The target is a bacterial DNA polymerase beta domain-containing protein.

Target sequence: MNEFGLSNTVMTKLETVFRRHPEVESVQIYGSRAMGSYREGSDIDLVLKGDISIHQLSDIIDEIDELLLPYMFDISVYDHIENTGLLEHIHRVGKQFLPTEHTSSISANH

Starting binder sequence: MSEEEREFGSEEEYEERLQKAIFFALQAAMTLRFIIRAIEKGEDEELIELKAEQLADYLEEFEKALQ

Backbone model:
């Protein structure tokens, strides 16, 4: 289990979905799972950064649903969040959920 | 400008507004679902308030898109 209470298998499945969607530039997790205060039934709060259309968002949600994971996902688009309190929360507790395509590879030799 | 061009342009503008409205409706629905689940579980009290405020913003954008 990682710091969010999610297994490597779950993370790999989610990563595979988002890799099919290059319009998603980054994914952050926030809320109780990002703070480490989650419970068994806590939702997974994700915020997506990028120029994401309604059809693309709908596809992402459907593809995650098809994974049949035992979790409820709350998926929002960062650029359409106007509430400053919510933005402050995301900036305060938000963590990178998936590596960006341009970050250093884990396989990079030391 | 021809009537066909104006009608076609108006149809494209309508489709854009409809797509925007659908986008904000989807965001509002997901936000409301989160709020309901958080209340039922007695979790995330601070986030419930913030999400409720954000829900209002999504609904406002939805209404604007339909005008």
């Amino acid at each position: 289990m990682n710091e969010f209470g999610l297994s490597n298998t779950v993370m790999t499945k989610l990563e595979t979905v988002f890799r099919r969607h290059p319009e998603v530039e980054s994914v952050q997790i926030y809320g109780s799972r990002a703070m480490g205060s989650y419970r068994e039934g806590s939702d997974i709060d994700l915020v997506l950064k990028g120029d994401i259309s309604i059809h693309q968002l709908s596809d992402i949600i459907d593809e995650i649903d098809e994974l049949l994971l035992p979790y409820m996902f709350d998926i929002s688009v960062y650029d359409h969040i106007e509430n400053t309190g919510l933005l402050e929360h995301i900036h305060r507790v938000g963590k990178q959920f998936l590596p960006t395509e341009h970050t250093s590879s884990i396989s990079a030799n030391h | 400008m021809s009537e066909e061009e104006r009608e076609f342009g108006s149809e494209e503008e309508y489709e854009e507004r409809l797509q925007k409205a659908i986008f904000f409706a989807l965001q509002a629905a997901m936000t409301l679902r989160f709020i309901i689940r958080a209340i039922e579980k007695g979790e995330d009290e601070e986030l419930i308030e913030l999400k409720a405020e954000q829900l209002a913003d999504y609904l406002e954008e939805f209404e604007k898109a339909l005008q």

All structures and binding effects here are model predictions, and experiments might show something different.

## Candidate 1

Binder F24 rests against target H80, and binder E46 forms a salt bridge with target R92. Will F24V and E46Y let the binder engage the target more strongly?

Prediction: No, far less strongly. No reliable binding arrangement emerges. Losing the charge pair may contribute, but the two replacements cannot be judged separately.

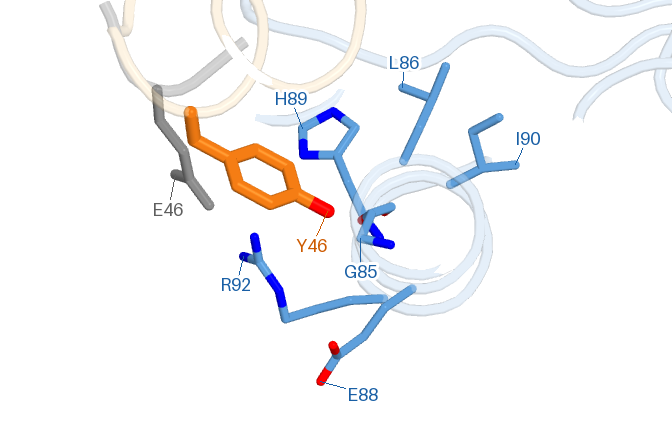
E46Y near target H89 and R92, overlaid on the earlier pose, with the old side chain gray, the new one orange and target residues blue. The close-ups each come from a single predicted structure, whose polar contacts are dashed; only those that persist from model to model count as bonds in the text.

## Candidate 2

Binder loop residue E43 touches target R39 and hydrogen-bonds to S42, while binder L47 lies against target Y30 and H89. Do E43A and L47I strengthen or weaken the complex?

Prediction: They weaken it greatly, leaving its geometry uncertain. Alanine cannot make the side-chain hydrogen bond, and isoleucine, branching nearer the backbone, may fit poorly.

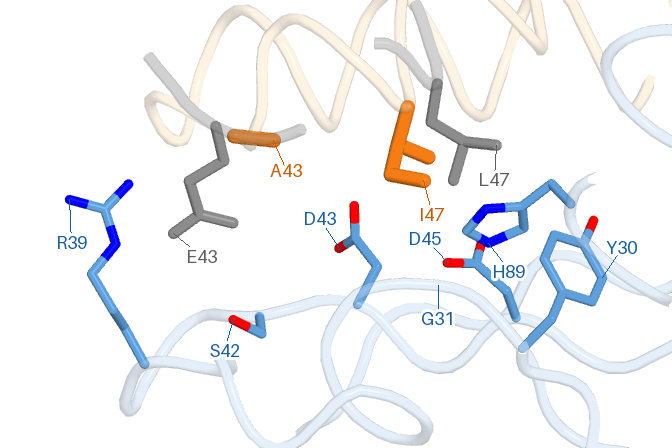
E43A and L47I with target Y30, R39, S42 and H89.

## Candidate 3

Binder F24 meets target H80, and binder F34 lies across target D43, D45 and D74. Do F24Y and F34Y render the binder less effective?

Prediction: Yes, much less effective, with no trustworthy placement on the target. Each ring gains only a hydroxyl, so one site may lack room or a suitable partner for it.

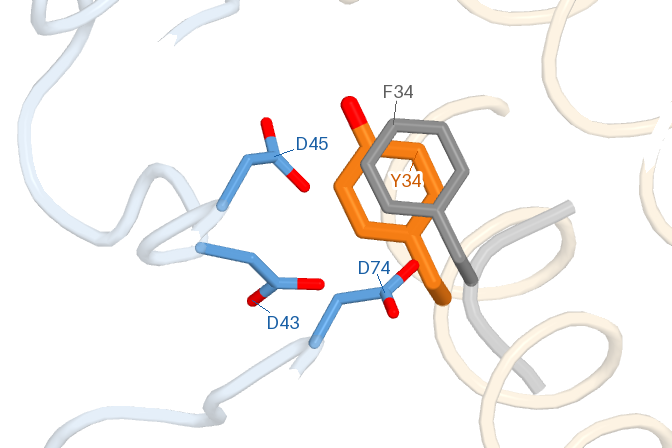
F34Y beside target D43, D45 and D74.

## Candidate 4

Binder L47 contacts target Y30 and H89, and binder E61 sits near the like-charged target E82. Do L47I and E61D leave the target bound more firmly than the starting binder does?

Prediction: No, far less firmly, and the binder finds no convincing position. Suspicion falls on L47I, shared with candidate 2, although it is never tested alone.

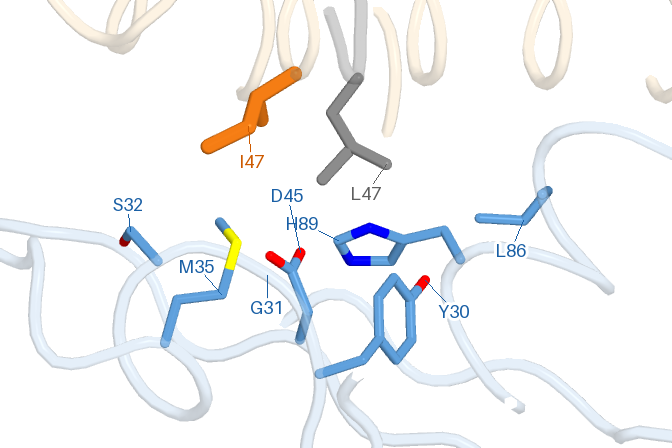
L47I among target Y30, L86 and H89.

## Candidate 5

In the binder's second helix, L47 covers target Y30 and H89, and L50 covers target G85 and L86. What is the verdict on L47G and L50G: tighter, looser or the same binding?

Prediction: Much looser, with no dependable model of the complex. The glycines remove hydrophobic surface and probably destabilize the helix too.

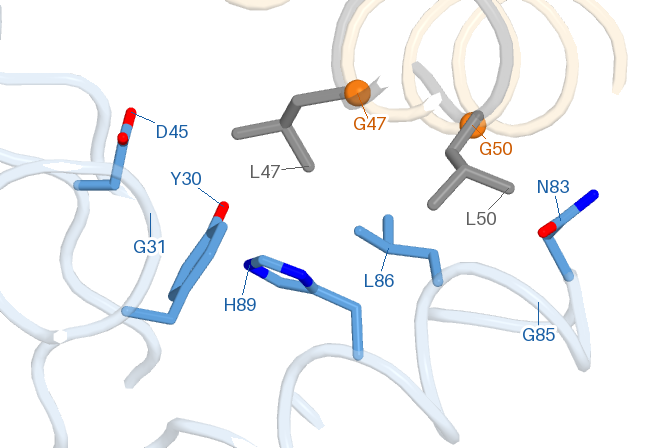
L47G and L50G overlaid on the earlier pose, near target Y30, G85, L86 and H89.

## Candidate 6

In the binder's first helix, Q19 grazes target I54 and H55, and I22 only brushes target I54. Would Q19D and I22L make the binder better?

Prediction: Probably, yes. Both new residues settle against target I54, and D19 hydrogen-bonds to H55. Binder Q27 also gains a hydrogen bond to the target's V77 backbone. A closer fit here plausibly outweighs contacts lost with target D43 and Y30. This becomes the parent sequence, on which further replacements are made.

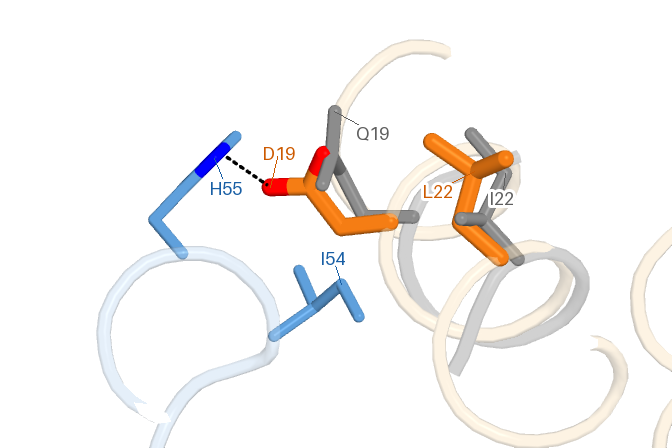
Q19D and I22L next to target I54 and H55.

## Candidate 7

Binder L22 leans on target I54, and binder E53 hydrogen-bonds to target N83. Will L22I and E53I let the binder engage more strongly?

Prediction: No, less strongly. I53 touches target N83 without a hydrogen bond, while I22 makes no lasting contact, and binder D19 and F23 lose packing. Leucine's shape may suit position 22 better, though the reversal is not isolated.

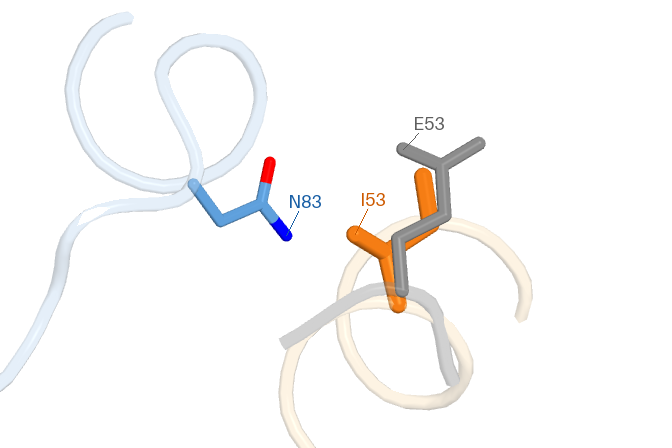
E53I beside target N83.

## Candidate 8

Binder L26 meets target I54, L57 and I61. Binder Q54 contacts target I81, N83 and L86 and hydrogen-bonds to the E82 and N83 backbone. Do L26I and Q54N strengthen or weaken the complex?

Prediction: They do neither. I26 keeps only target I54, and the shorter N54 touches N83 and L86 without the hydrogen bonds. New interactions, including binder K51 pairing with target D45, may compensate. The parent sequence stays.

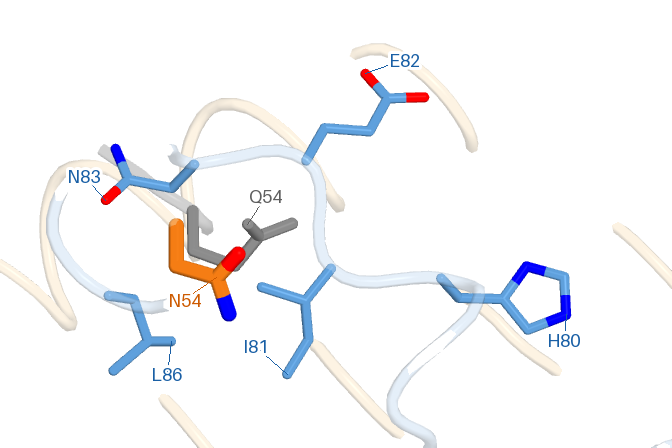
Q54N among target I81, E82, N83 and L86.

## Candidate 9

Binder F24 touches target H80, and binder E53 hydrogen-bonds to target N83. Do F24L and E53P render the binder less effective?

Prediction: No, about equally effective. L24 loses steady contact, and P53 simply rests against target N83, suggesting that neither original interaction is essential. The contacts do not explain why a proline is tolerated in this helix. Neither replacement is kept.

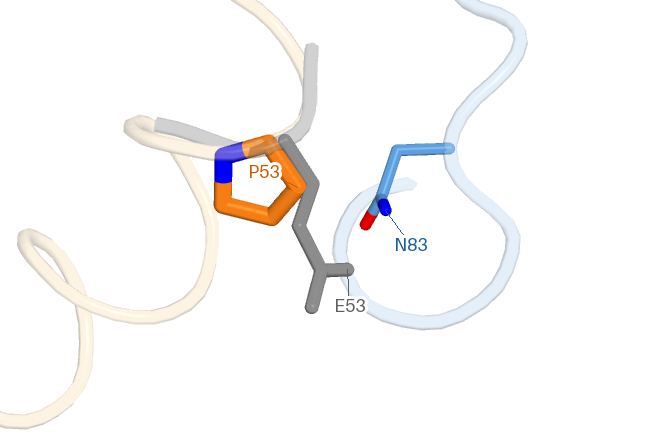
E53P next to target N83.

## Candidate 10

Binder L26 sits against target I54, L57 and I61, while binder Y58 skims target S76, H80 and I81. Do L26V and Y58K leave the target held more firmly than the parent sequence does?

Prediction: No, far less firmly, with no credible docking position. Since the variant with isoleucine at 26 holds up, valine may be too small, or Y58 may matter more than its light contacts suggest.

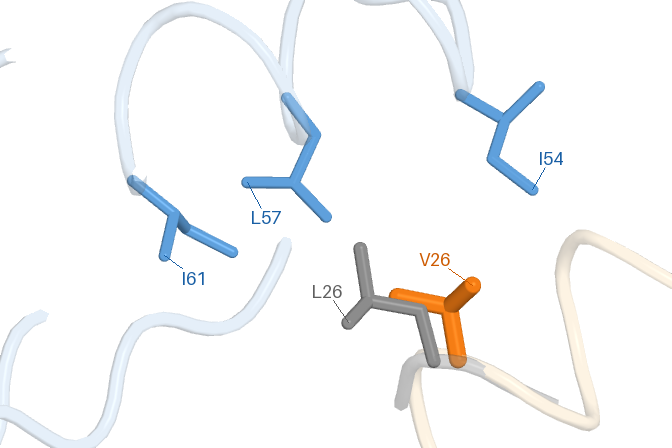
L26V facing target I54, L57 and I61.

## Candidate 11

Binder D19 touches target I54 and hydrogen-bonds to H55, and binder M30 reaches target I61, D74 and I75. Do D19I and M30Q give tighter, looser or the same binding?

Prediction: Much looser. I19 loses the hydrogen bond and scarcely reaches target I54. Q30 bonds to the target's I75 backbone but leaves I61 and D74. A polar amide may be costly in this partly hydrophobic spot, though either replacement could be responsible.

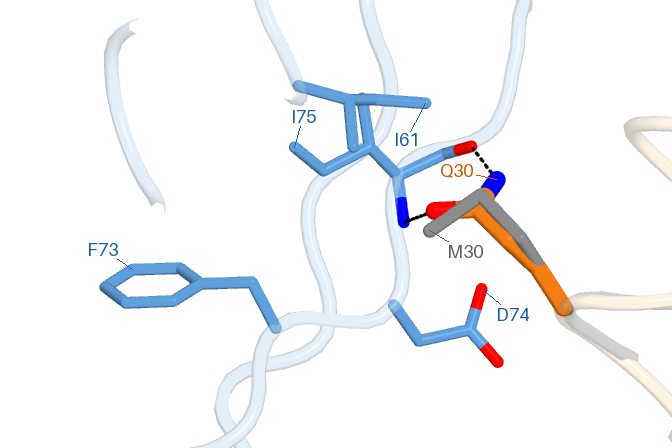
M30Q near target I61, D74 and I75.

## Candidate 12

Binder D19 contacts target I54 and H55. Binder K41 forms a salt bridge with target D43 and a hydrogen bond to the G41 backbone. Would D19Y and K41T make the binder better?

Prediction: Probably not; it looks far worse. Y19 lies against target H55 and hydrogen-bonds to S58, but binder L26 loses hydrophobic contacts, and T41 only grazes target R39. The bulky ring may displace the helix, while threonine cannot supply lysine's charge.

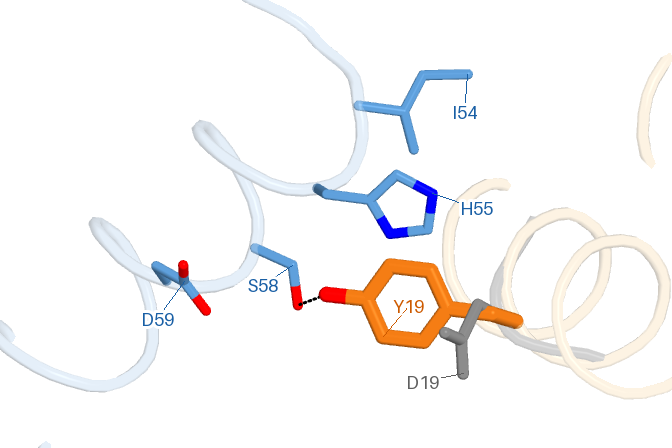
D19Y near target I54, H55 and S58, with the old binder overlaid on the new pose.

## Candidate 13

Binder D57 and E61 both place negative charge near target E82. Will D57A and E61K let the binder engage more strongly?

Prediction: Yes, more strongly. A57 makes only marginal contact, while K61 forms a salt bridge with target E82. Binder Q54 adds a hydrogen bond to the target's H80 backbone. Turning repulsion into attraction is the likely benefit, and this becomes the parent sequence.

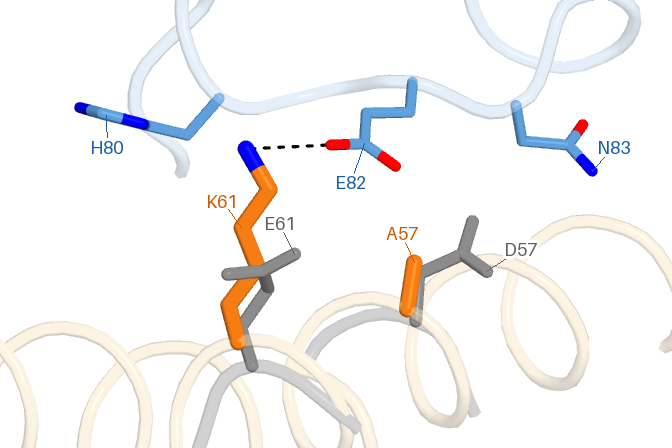
D57A and E61K near target H80, E82 and N83.

## Candidate 14

Binder M30 contacts target I61, D74 and I75, and binder E53 hydrogen-bonds to target N83. Do M30I and E53Q strengthen or weaken the complex?

Prediction: They do neither. Q53 preserves the hydrogen bond, while I30 touches only target D74. Methionine's reach seems dispensable, perhaps because isoleucine is still hydrophobic. The parent sequence is unchanged.

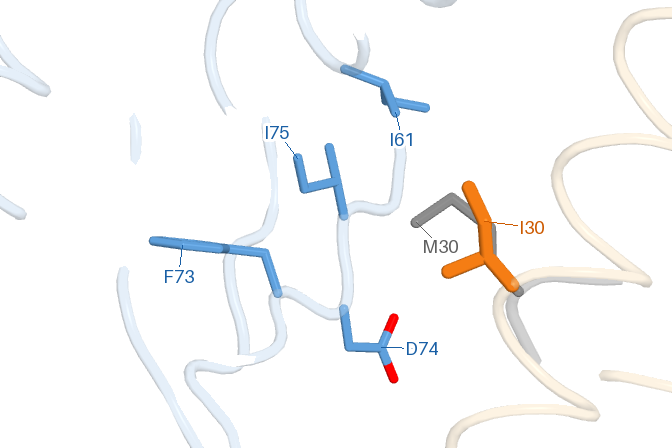
M30I beside target I61, D74 and I75.

## Candidate 15

Binder E43 pairs with target R39 and hydrogen-bonds to S42, while binder E53 bonds to target N83. Do E43R and E53Y render the binder less effective?

Prediction: Yes, less effective. R43 gains a hydrogen bond to the target's E40 backbone but brings positive charge beside R39, and binder K41 loses its salt bridge. Y53 merely touches target N83. Charge reversal is the likelier cause, since position 53 seems tolerant.

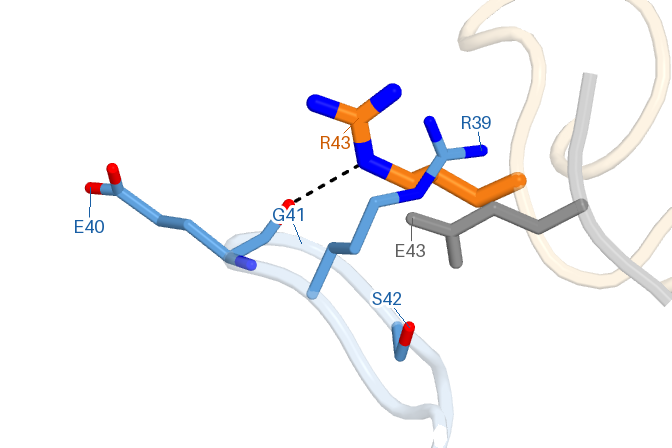
E43R near target R39, E40 and S42.

## Candidate 16

Binder D19 rests against target I54, and binder K41 bonds to the target's G41 backbone and pairs with D43. Do D19K and K41E leave the target bound more firmly than the parent sequence does?

Prediction: No, far less firmly. K19 hardly reaches target I54, and binder L22 loses that contact. E41 touches target G41 and bonds to R39 through its own backbone, but the salt bridge is gone. An acid probably suits this acidic neighborhood poorly, though both replacements may contribute.

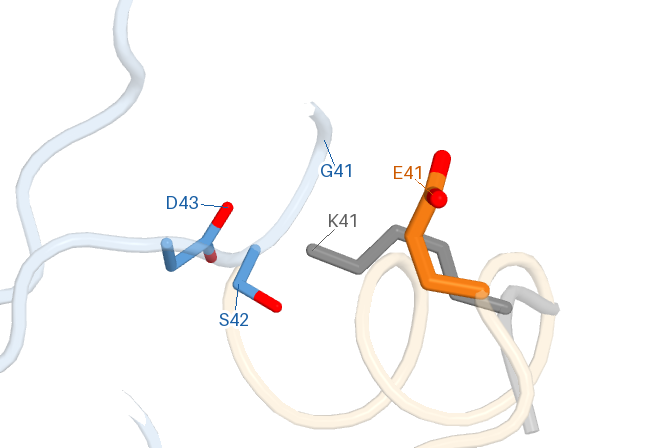
K41E beside target G41, S42 and D43.

## Candidate 17

Binder M30 touches target I61, D74 and I75, while binder A38 has no consistent target contact. Would M30I and A38K make the binder better?

Prediction: Probably, yes. K38 forms a salt bridge with target D45, and I30 again touches only D74. Binder F34 shifts from target D45 toward D43 and M72. Candidate 14 also carries M30I without a gain, which points to the lysine, though it is not tested alone. Both replacements are kept.

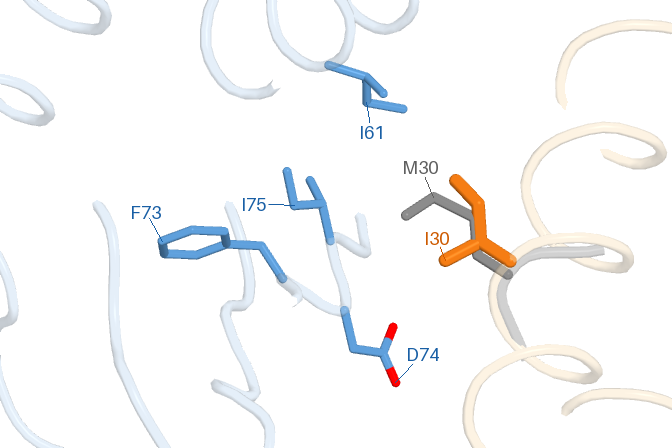
M30I near target I61, F73, D74 and I75.

## What the predictions favor

Candidate 17 is the best design overall, predicted to bind far better than the start. It carries Q19D, I22L, M30I, A38K, D57A and E61K.

Final binder sequence: MSEEEREFGSEEEYEERLDKALFFALQAAITLRFIIRKIEKGEDEELIELKAEQLAAYLEKFEKALQ

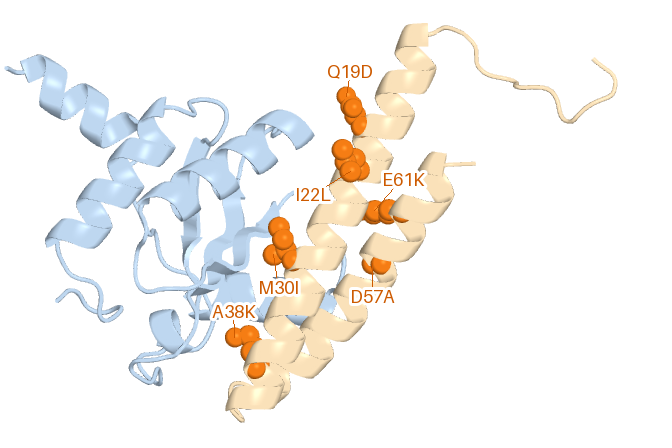
The final complex, with the target pale blue, the binder pale orange and side chains that differ from the start as orange spheres.

The predictions favor hydrophobic side chains at binder 22, 23 and 26 against the target patch around I54 and L57, with aspartate at 19 alongside. They also favor a nonpolar residue at binder 30, phenylalanine at 34, and leucines at 47 and 50 against target Y30, H89 and L86. Binder Q27 and Q54 supply hydrogen bonds to the target's backbone, although position 54 appears to accept asparagine. Binder 24 and 53 allow some variation.

Charge matching is the other theme. The target's D43, D45 and D74 favor positive residues at binder 37, 38, 41 and 51. Target E82 favors a neutral residue at binder 57 and lysine at 61, while target R39 and R92 are matched by glutamates at binder 43 and 46.

The changes to avoid, with the caveat that each is tested in a pair, are charge reversal at binder 41 or 43, replacing D19 with a large or positive residue, a polar residue at 30, and shortened or β-branched substitutes for L47.